# Reshaping a nanobody against a DUF1659 protein

A surface that mixes oily and polar side chains poses a double problem: a binder must cover the oily ones without leaving charges and hydroxyls buried and unpaired. The site considered here is such a surface, a helix with neighbouring strand and loop residues on the DUF1659 domain-containing protein of Halalkalibacter oceani. The binder is a 121-residue nanobody. Nothing here was measured; all structures and binding effects are computed predictions.

Target sequence: MASKNPSTARLSLLLLEENEFGETSIRRSGYPVKIDAEVDALYDISIALSSLSSAPLVDIHLTEESSLA

Starting nanobody: QVQLQESGGGVVGPGGSLRLACAFSGRTDNIKIAAWFRQTPGEERDFVAAILWSDGLTSYGDFVEGRFTITRDNAKNTVNLQMNFLKPEDTADYYCAANERPGNRRRSAYWGQGTQVTVSS

Computed backbone of the complex, before any changes:
């Protein structure tokens, strides 16, 4: 009988950067988080973390990995 | 506005401990987040740790591996980084940062001047 065991969780903040020529690109900033954090807390810390950058936040991704055993 | 002052850096042997402090002054009522970053010459700043003001949720960079702890002291208006089991790779300038708002405004985060941590082998 197999089980699914959460092992890691990571927030990715996608930030819109613009160079001096007006060209845009997406910079990804990754932040490990604990696997049982509440979604509202994850959203709040993502918004707060984005405020440490001058680049606008475009999106927030949560990636979770699990092992099978 | 808000001023940040780091302290606690120094020289320590491998496996040693240091406690960094970031003291906030000025208009601190609206701080939403504080964080520590580190930088070695010629590299971009690496994320070390962050703490959310509202509920104390923390995040740590992958290289921390459970060795550092960020804490907040509301009464003293400080954010501290306890660093244990230090390695030579942890040698860097450590900067604290904070901001009041989400990044939907053109306001830069507040940064301190940095404090040097050196782990000699």
């Amino acid at each position: 009988m197999a089980s699914k065991n959460p092992s890691t969780a990571r927030l990715s903040l996608l930030l819109l950067e613009e160079n001096e020529f007006g060209e845009t690109s997406i910079r990804r900033s990754g932040y490990p988080v604990k696997i049982d954090a509440e979604v509202d807390a994850l959203y709040d810390i993502s918004i707060a973390l984005s405020s440490l950058s001058s680049a606008p936040l475009v999106d927030i991704h949560l990636t979770e990995e699990s092992s099978l055993a | 506005q808000v001023q940040l002052q780091e302290s606690g850096g120094g020289v320590v042997g491998p496996g040693g401990s240091l406690r960094l402090a970031c003291a906030f002054s000025g208009r601190t009522d609206n701080i939403k987040i504080a964080a520590w970053f580190r930088q070695t010459p010629g590299e971009e700043r690496d994320f070390v740790a962050a703490i959310l003001w509202s509920d104390g949720l923390t995040s740590y960079g992958d290289f921390v591996e459970g060795r550092f702890t960020i804490t907040r002291d509301n009464a003293k208006n400080t954010v501290n980084l306890q660093m244990n089991f230090l390695k030579p790779e942890d040698t860097a300038d450590y900067y604290c940062a904070a901001n009041e708002r989400p990044g939907n405004r053109r306001r830069s985060a507040y940064w301190g001047q940095g404090t040097q941590v050196t782990v000699s082998s």

Numbering runs sequentially along each chain, without an antibody scheme. Mutations always refer to the binder, and each candidate is made from and compared with the best design so far, called the template. The starting template has no reliable modelled placement on the target, so its contacts cannot be stated.

## L57F/T58P

What does L57F/T58P do in CDR2? Predicted affinity falls. Phenylalanine adds a rigid ring, while proline restricts the backbone and removes an amide hydrogen. Neither version docks convincingly, so contacts cannot explain the loss.

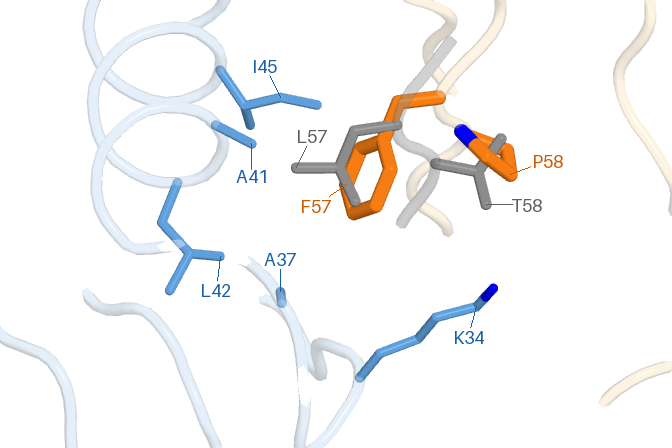
L57F/T58P with target K34, A41, L42 and I45; in close-ups, old side chains are gray, new ones orange and target residues blue. In every panel, a dashed line is a polar contact in that particular model; a bond that most other predictions lack is treated as absent in the text.

## L57A/A97L/N99I

How does L57A/A97L/N99I compare? It is predicted to bind more weakly. The mutations shift hydrocarbon bulk from CDR2 to the start of CDR3 and remove a polar amide, but no dependable pose emerges.

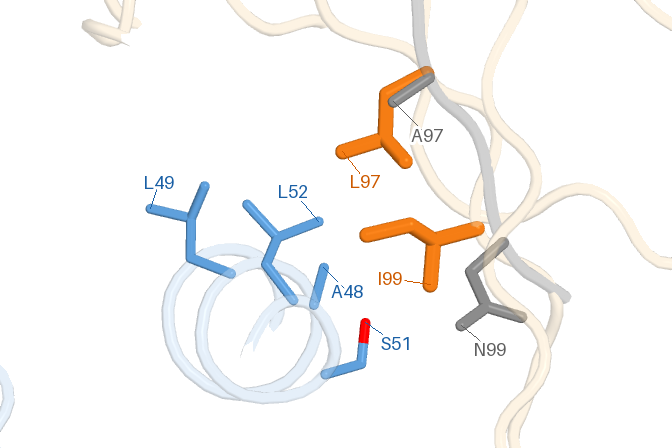
A97L/N99I with target A48, L49, S51 and L52, the old binder superposed on the new pose.

## L52G/S59G/G103H

What follows from L52G/S59G/G103H? The predicted effect is negative. CDR2 loses two side chains and CDR3 gains an imidazole ring. Glycines may loosen CDR2, though the placement is too uncertain to tell.

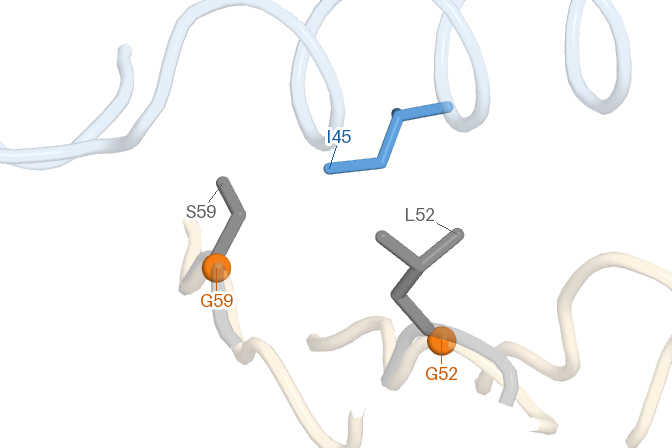
L52G/S59G with target I45, the old binder overlaid on the new pose.

## S54K/N99H/P102T

Does S54K/N99H/P102T change the prediction? Yes, predicted affinity decreases. CDR2 gains a positive charge, while CDR3 takes on a histidine and loses a proline's stiffness. The nanobody still finds no settled position.

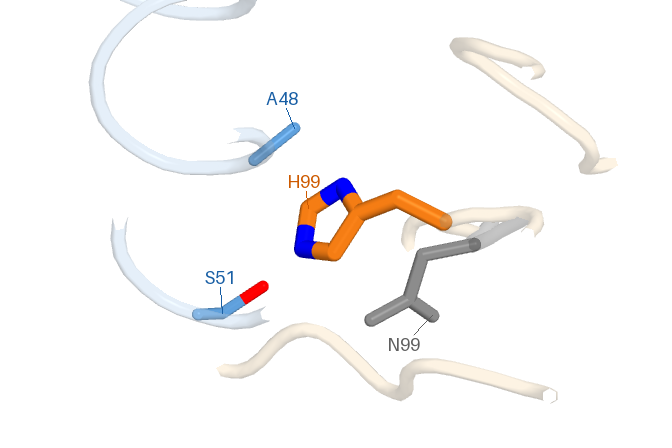
N99H with target A48 and S51, the old binder superposed on the new pose.

## L52N

What happens with L52N alone? Predicted affinity falls. Asparagine is close to leucine in size but polar, which suggests that leucine's hydrocarbon surface is useful in this part of CDR2. No trustworthy contacts are available to confirm that.

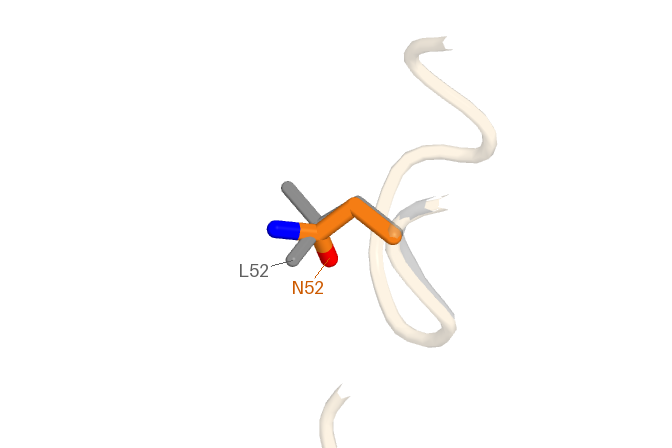
L52N, the old binder overlaid on the new pose, with no target residue near enough to draw.

## L57M/P102I/A109M

Where does L57M/P102I/A109M leave the design? It is predicted to bind more weakly. A flexible methionine replaces a CDR2 leucine, and CDR3 gains two larger nonpolar side chains. The extra oily surface brings no defined interface.

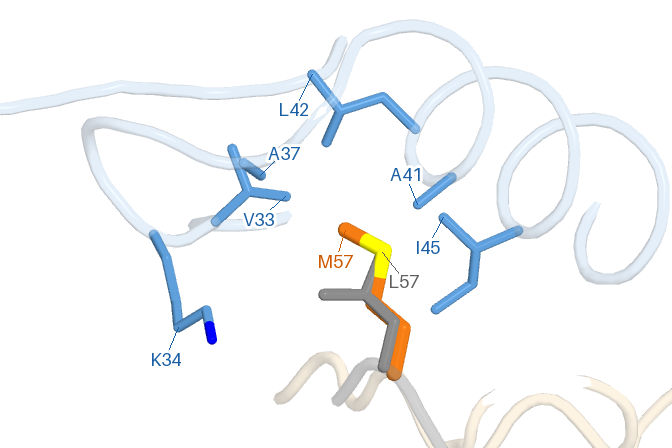
L57M with target K34, A37, A41, L42 and I45.

## L52I/L57F/G103L

How does L52I/L57F/G103L fare? Predicted affinity decreases. Both CDR2 positions stay hydrophobic but change shape, and CDR3 trades a flexible glycine for leucine. With docking unresolved, the cost cannot be traced to any one mutation.

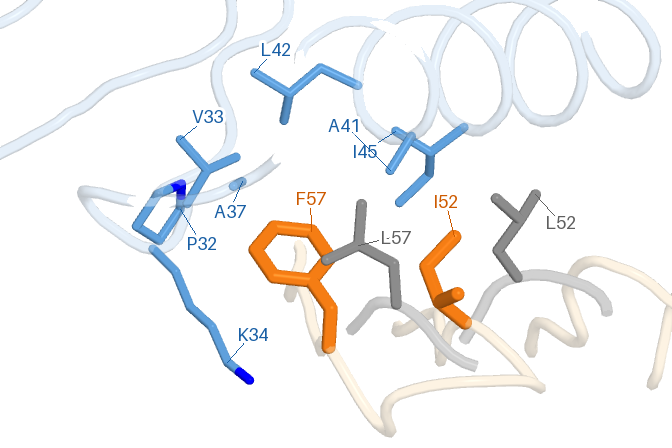
L52I/L57F with target K34, A41, L42 and I45.

## R101Y/P102G

What comes of R101Y/P102G in CDR3? The predicted effect is negative. An aromatic ring replaces a positive charge, and the neighbouring backbone becomes freer. The pose remains doubtful and offers no explanation.

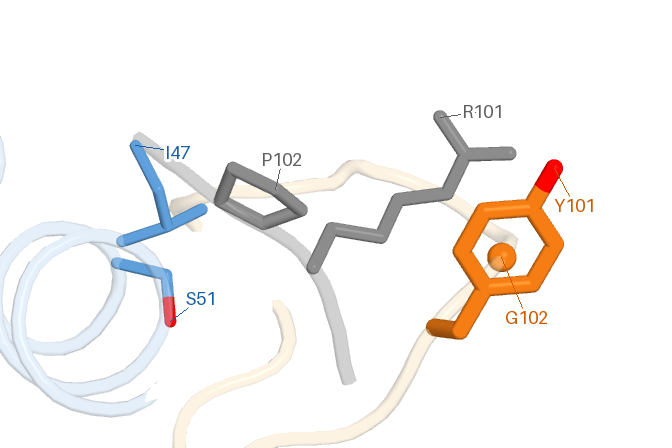
R101Y/P102G with target I47 and S51.

## A98F/R101S/P102V

How does CDR3 respond to A98F/R101S/P102V? Predicted affinity stays about level. The loop gains a ring and loses both a charge and a proline, yet still has no clear position on the target. The template is kept.

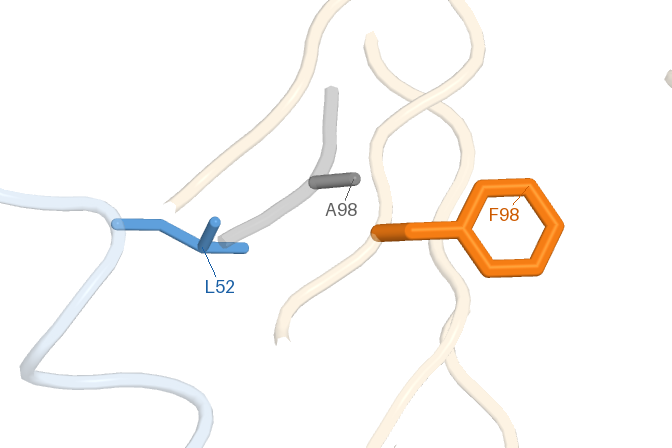
A98F with target L52.

## A97N/N99H/G103N

What is the result of A97N/N99H/G103N? This candidate is predicted to bind more weakly. The new CDR3 side chains can all form hydrogen bonds, but such groups help only when partners are suitably placed, and none can be identified here.

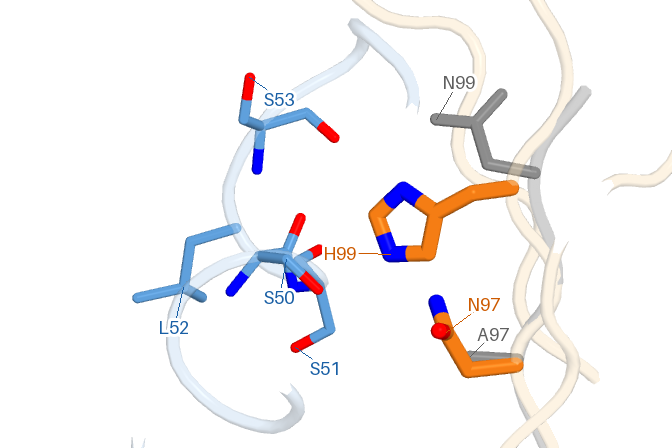
A97N/N99H with target S50, S51, L52 and S53, the old binder superposed on the new pose.

## A50Y/L52H/D55Y

What does A50Y/L52H/D55Y bring to CDR2? Predicted affinity falls. The loop acquires three aromatic rings and sheds a negative charge. Crowding is possible, but the model gives no secure interface in which to check.

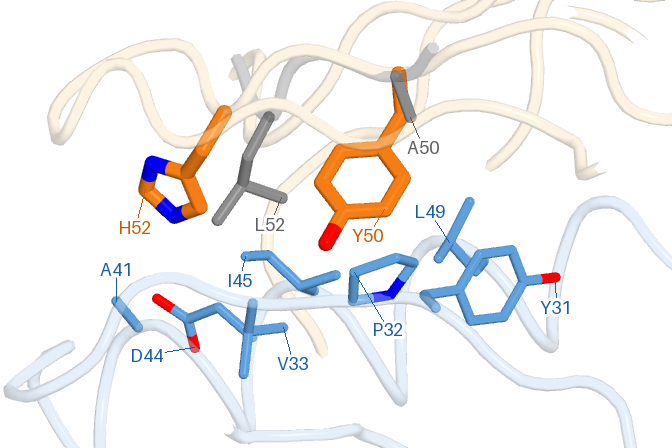
A50Y/L52H with target Y31, A41, D44, I45 and L49.

## R101A

What is the effect of R101A by itself? Predicted affinity is essentially unchanged, and the template stays. The long, charged CDR3 side chain seems to matter little in this background, where neither version has a firm placement.

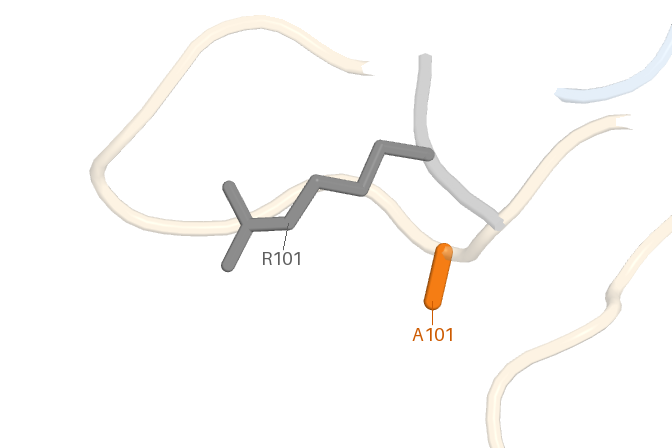
R101A, the old binder overlaid on the new pose, with no target residue within drawing range.

## N99K/P102D/G103D

How does N99K/P102D/G103D perform? Predicted affinity decreases. CDR3 gains one positive and two negative charges, which are costly to bury without partners. Whether that happens is unclear, since the docking is again unreliable.

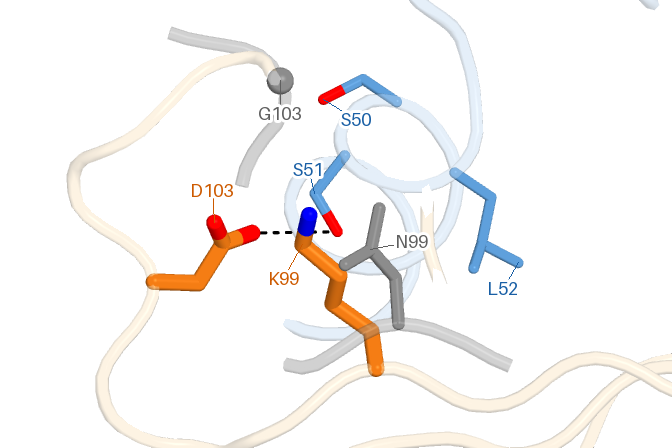
N99K/G103D with target S50, S51 and L52.

## L52D/T58L/A98Y

What does L52D/T58L/A98Y yield? The predicted effect is negative. CDR2 exchanges a leucine for a carboxylate and a threonine for leucine, while CDR3 gains a tyrosine. The result fits a preference for leucine at binder position 52, without isolating it or defining a pose.

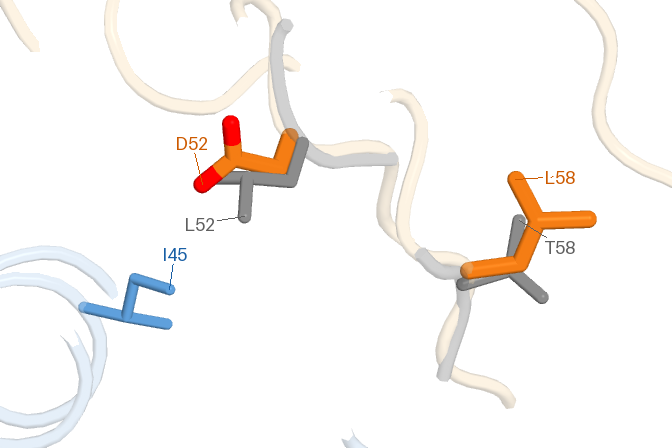
L52D/T58L with target I45, the old binder superposed on the new pose.

## S59T/N99S

What happens with S59T/N99S? Predicted affinity rises sharply, and this candidate becomes the template. The nanobody now takes up a well-defined position. In CDR2, T59 rests against target Y31 and hydrogen-bonds to the backbone of target P32. In CDR3, S99 hydrogen-bonds to target S51 on the helix.

Two small hydroxyl side chains thus meet polar partners at separate points, which may fix the orientation. Serine is shorter than asparagine and might let the helix come closer. The mutations arrive together, so neither can take the credit alone.

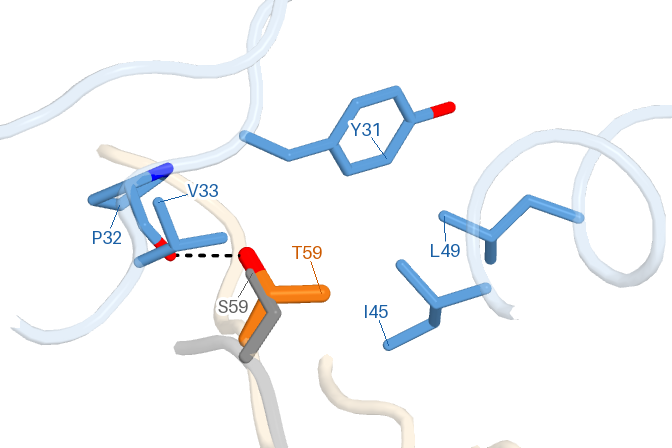
S59T with target Y31, P32, V33, I45 and L49.

## L52I/S99P

How does L52I/S99P affect this template? Predicted affinity falls steeply, and the defined pose disappears. In the template, binder L52 in CDR2 lies against target A41, D44 and I45, while binder S99 bonds to target S51.

Proline has no hydroxyl for that bond and constrains the CDR3 backbone. Isoleucine branches closer to the backbone than leucine and may sit less comfortably on the helix. Either mutation, or both, could be responsible.

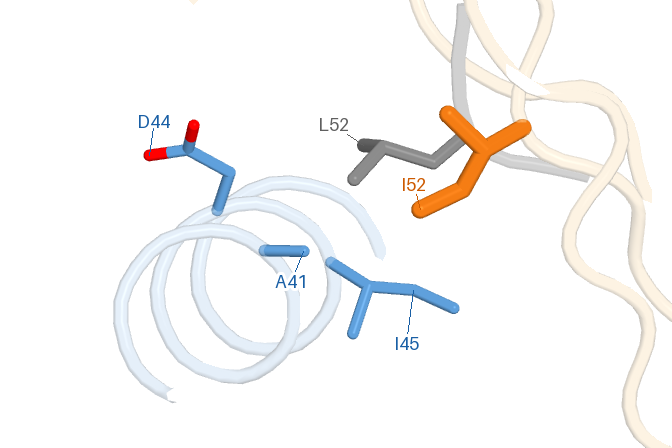
L52I with target A41, D44 and I45.

## D55M/L57F/A109H

What follows from D55M/L57F/A109H? The candidate is predicted to bind more weakly and is set aside. In CDR2, L57 touches target K34, A41, L42 and I45, whereas F57 keeps only K34 and I45. Binder D55 just grazes target A41, and M55 makes no lasting contact. In CDR3, H109 brushes target S51 and L52 as lightly as alanine does.

Elsewhere, binder L52 loses target A41, although binder I33 gains target L52 and binder T59 gains target I45. A plausible reading is that the flat ring fits this patch less well than leucine and shifts the interface, but the other mutations may contribute.

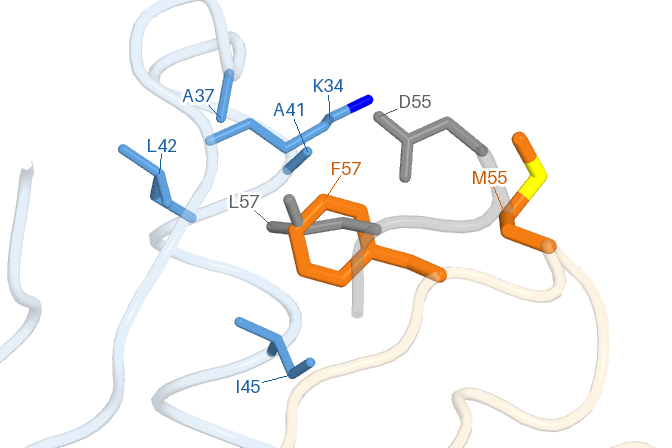
D55M/L57F with target K34, A37, A41, L42 and I45.

## I33L

What does I33L do in CDR1? Predicted affinity increases greatly, and the mutation is carried forward. Isoleucine touches target A48 and L49; leucine keeps both and also reaches target I45. CDR3 gains contacts too: binder A97 meets target L52, and binder S99 now lies against target A48 and hydrogen-bonds to its backbone.

This single mutation earns the credit. The two side chains are isomers, so shape is the likely cause: moving the branch one carbon outward appears to seat the helix better against both loops.

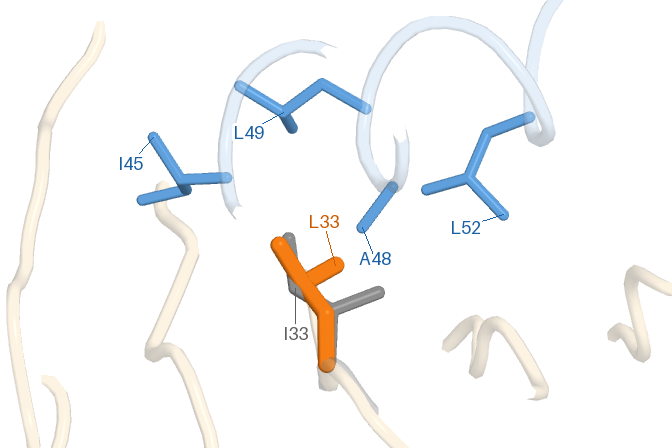
I33L with target I45, A48, L49 and L52.

## K32W/T59S/E100L

How does K32W/T59S/E100L compare with the updated template? It is predicted to bind more tightly and is kept. In CDR1, K32 makes only a glancing contact with target D44, while W32 spreads across target D44, I47 and A48. In CDR2, the return to S59 gives up contact with target Y31 but preserves the hydrogen bond to the target P32 backbone. Neither E100 nor L100 in CDR3 engages the target consistently, and binder F47 loses its contact with target L49.

The broad indole covering more of the helix is the likeliest source of the gain, though it is not tested alone. The pose survives without threonine's methyl group, hinting that N99S may have been the more important half of the earlier pair.

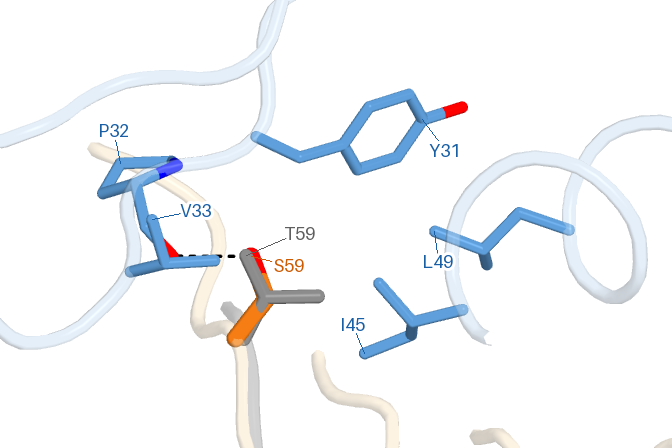
T59S with target Y31, P32, V33, I45 and L49.

## The resulting nanobody

The best design overall carries K32W/I33L/N99S/E100L, with position 59 back at its original serine. It has a confidently modelled interface and is predicted to bind far more tightly than the start.

Final nanobody: QVQLQESGGGVVGPGGSLRLACAFSGRTDNIWLAAWFRQTPGEERDFVAAILWSDGLTSYGDFVEGRFTITRDNAKNTVNLQMNFLKPEDTADYYCAASLRPGNRRRSAYWGQGTQVTVSS

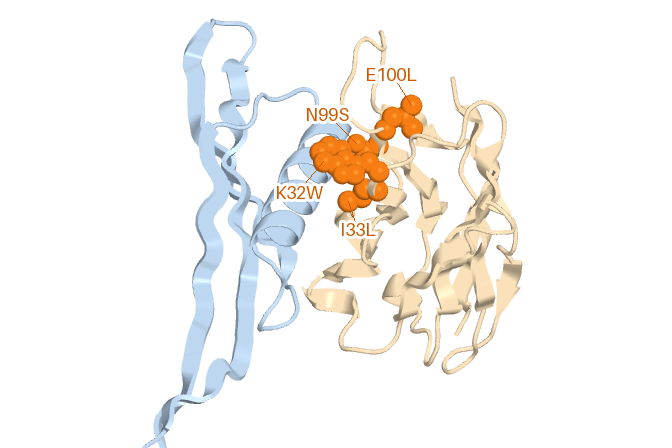
The whole final complex, with the target pale blue, the binder pale orange and side chains that differ from the start as orange spheres.

## What this target wants from a binder

The predictions favor closely fitted nonpolar side chains along the target helix. Leucine at binder position 33 has the clearest support, covering target I45, A48 and L49. Binder L52 covers target A41, D44 and I45, and binder L57 spans target K34, A37, A41, L42 and I45. A broad aromatic at binder position 32 appears to suit target D44, I47 and A48. Binder F37, A97 and A109 gather around target L52.

Polar contacts complete the modelled interface. A small hydroxyl at binder position 99 bonds to target S51 and the backbone of target A48, and serine or threonine at binder position 59 bonds to the backbone of target P32. In the framework, binder E44 and D62 form salt bridges with target R27 and R10 respectively, and binder F47 meets target Y31, though these positions are never varied.

The predictions argue against replacing the leucines at binder positions 52 and 57, and against bulky residues or proline at 99. Every such candidate loses ground, although only L52N is tested alone. Above all, they discourage treating hydrophobic residues as interchangeable, since even the position of one branch makes a large computed difference.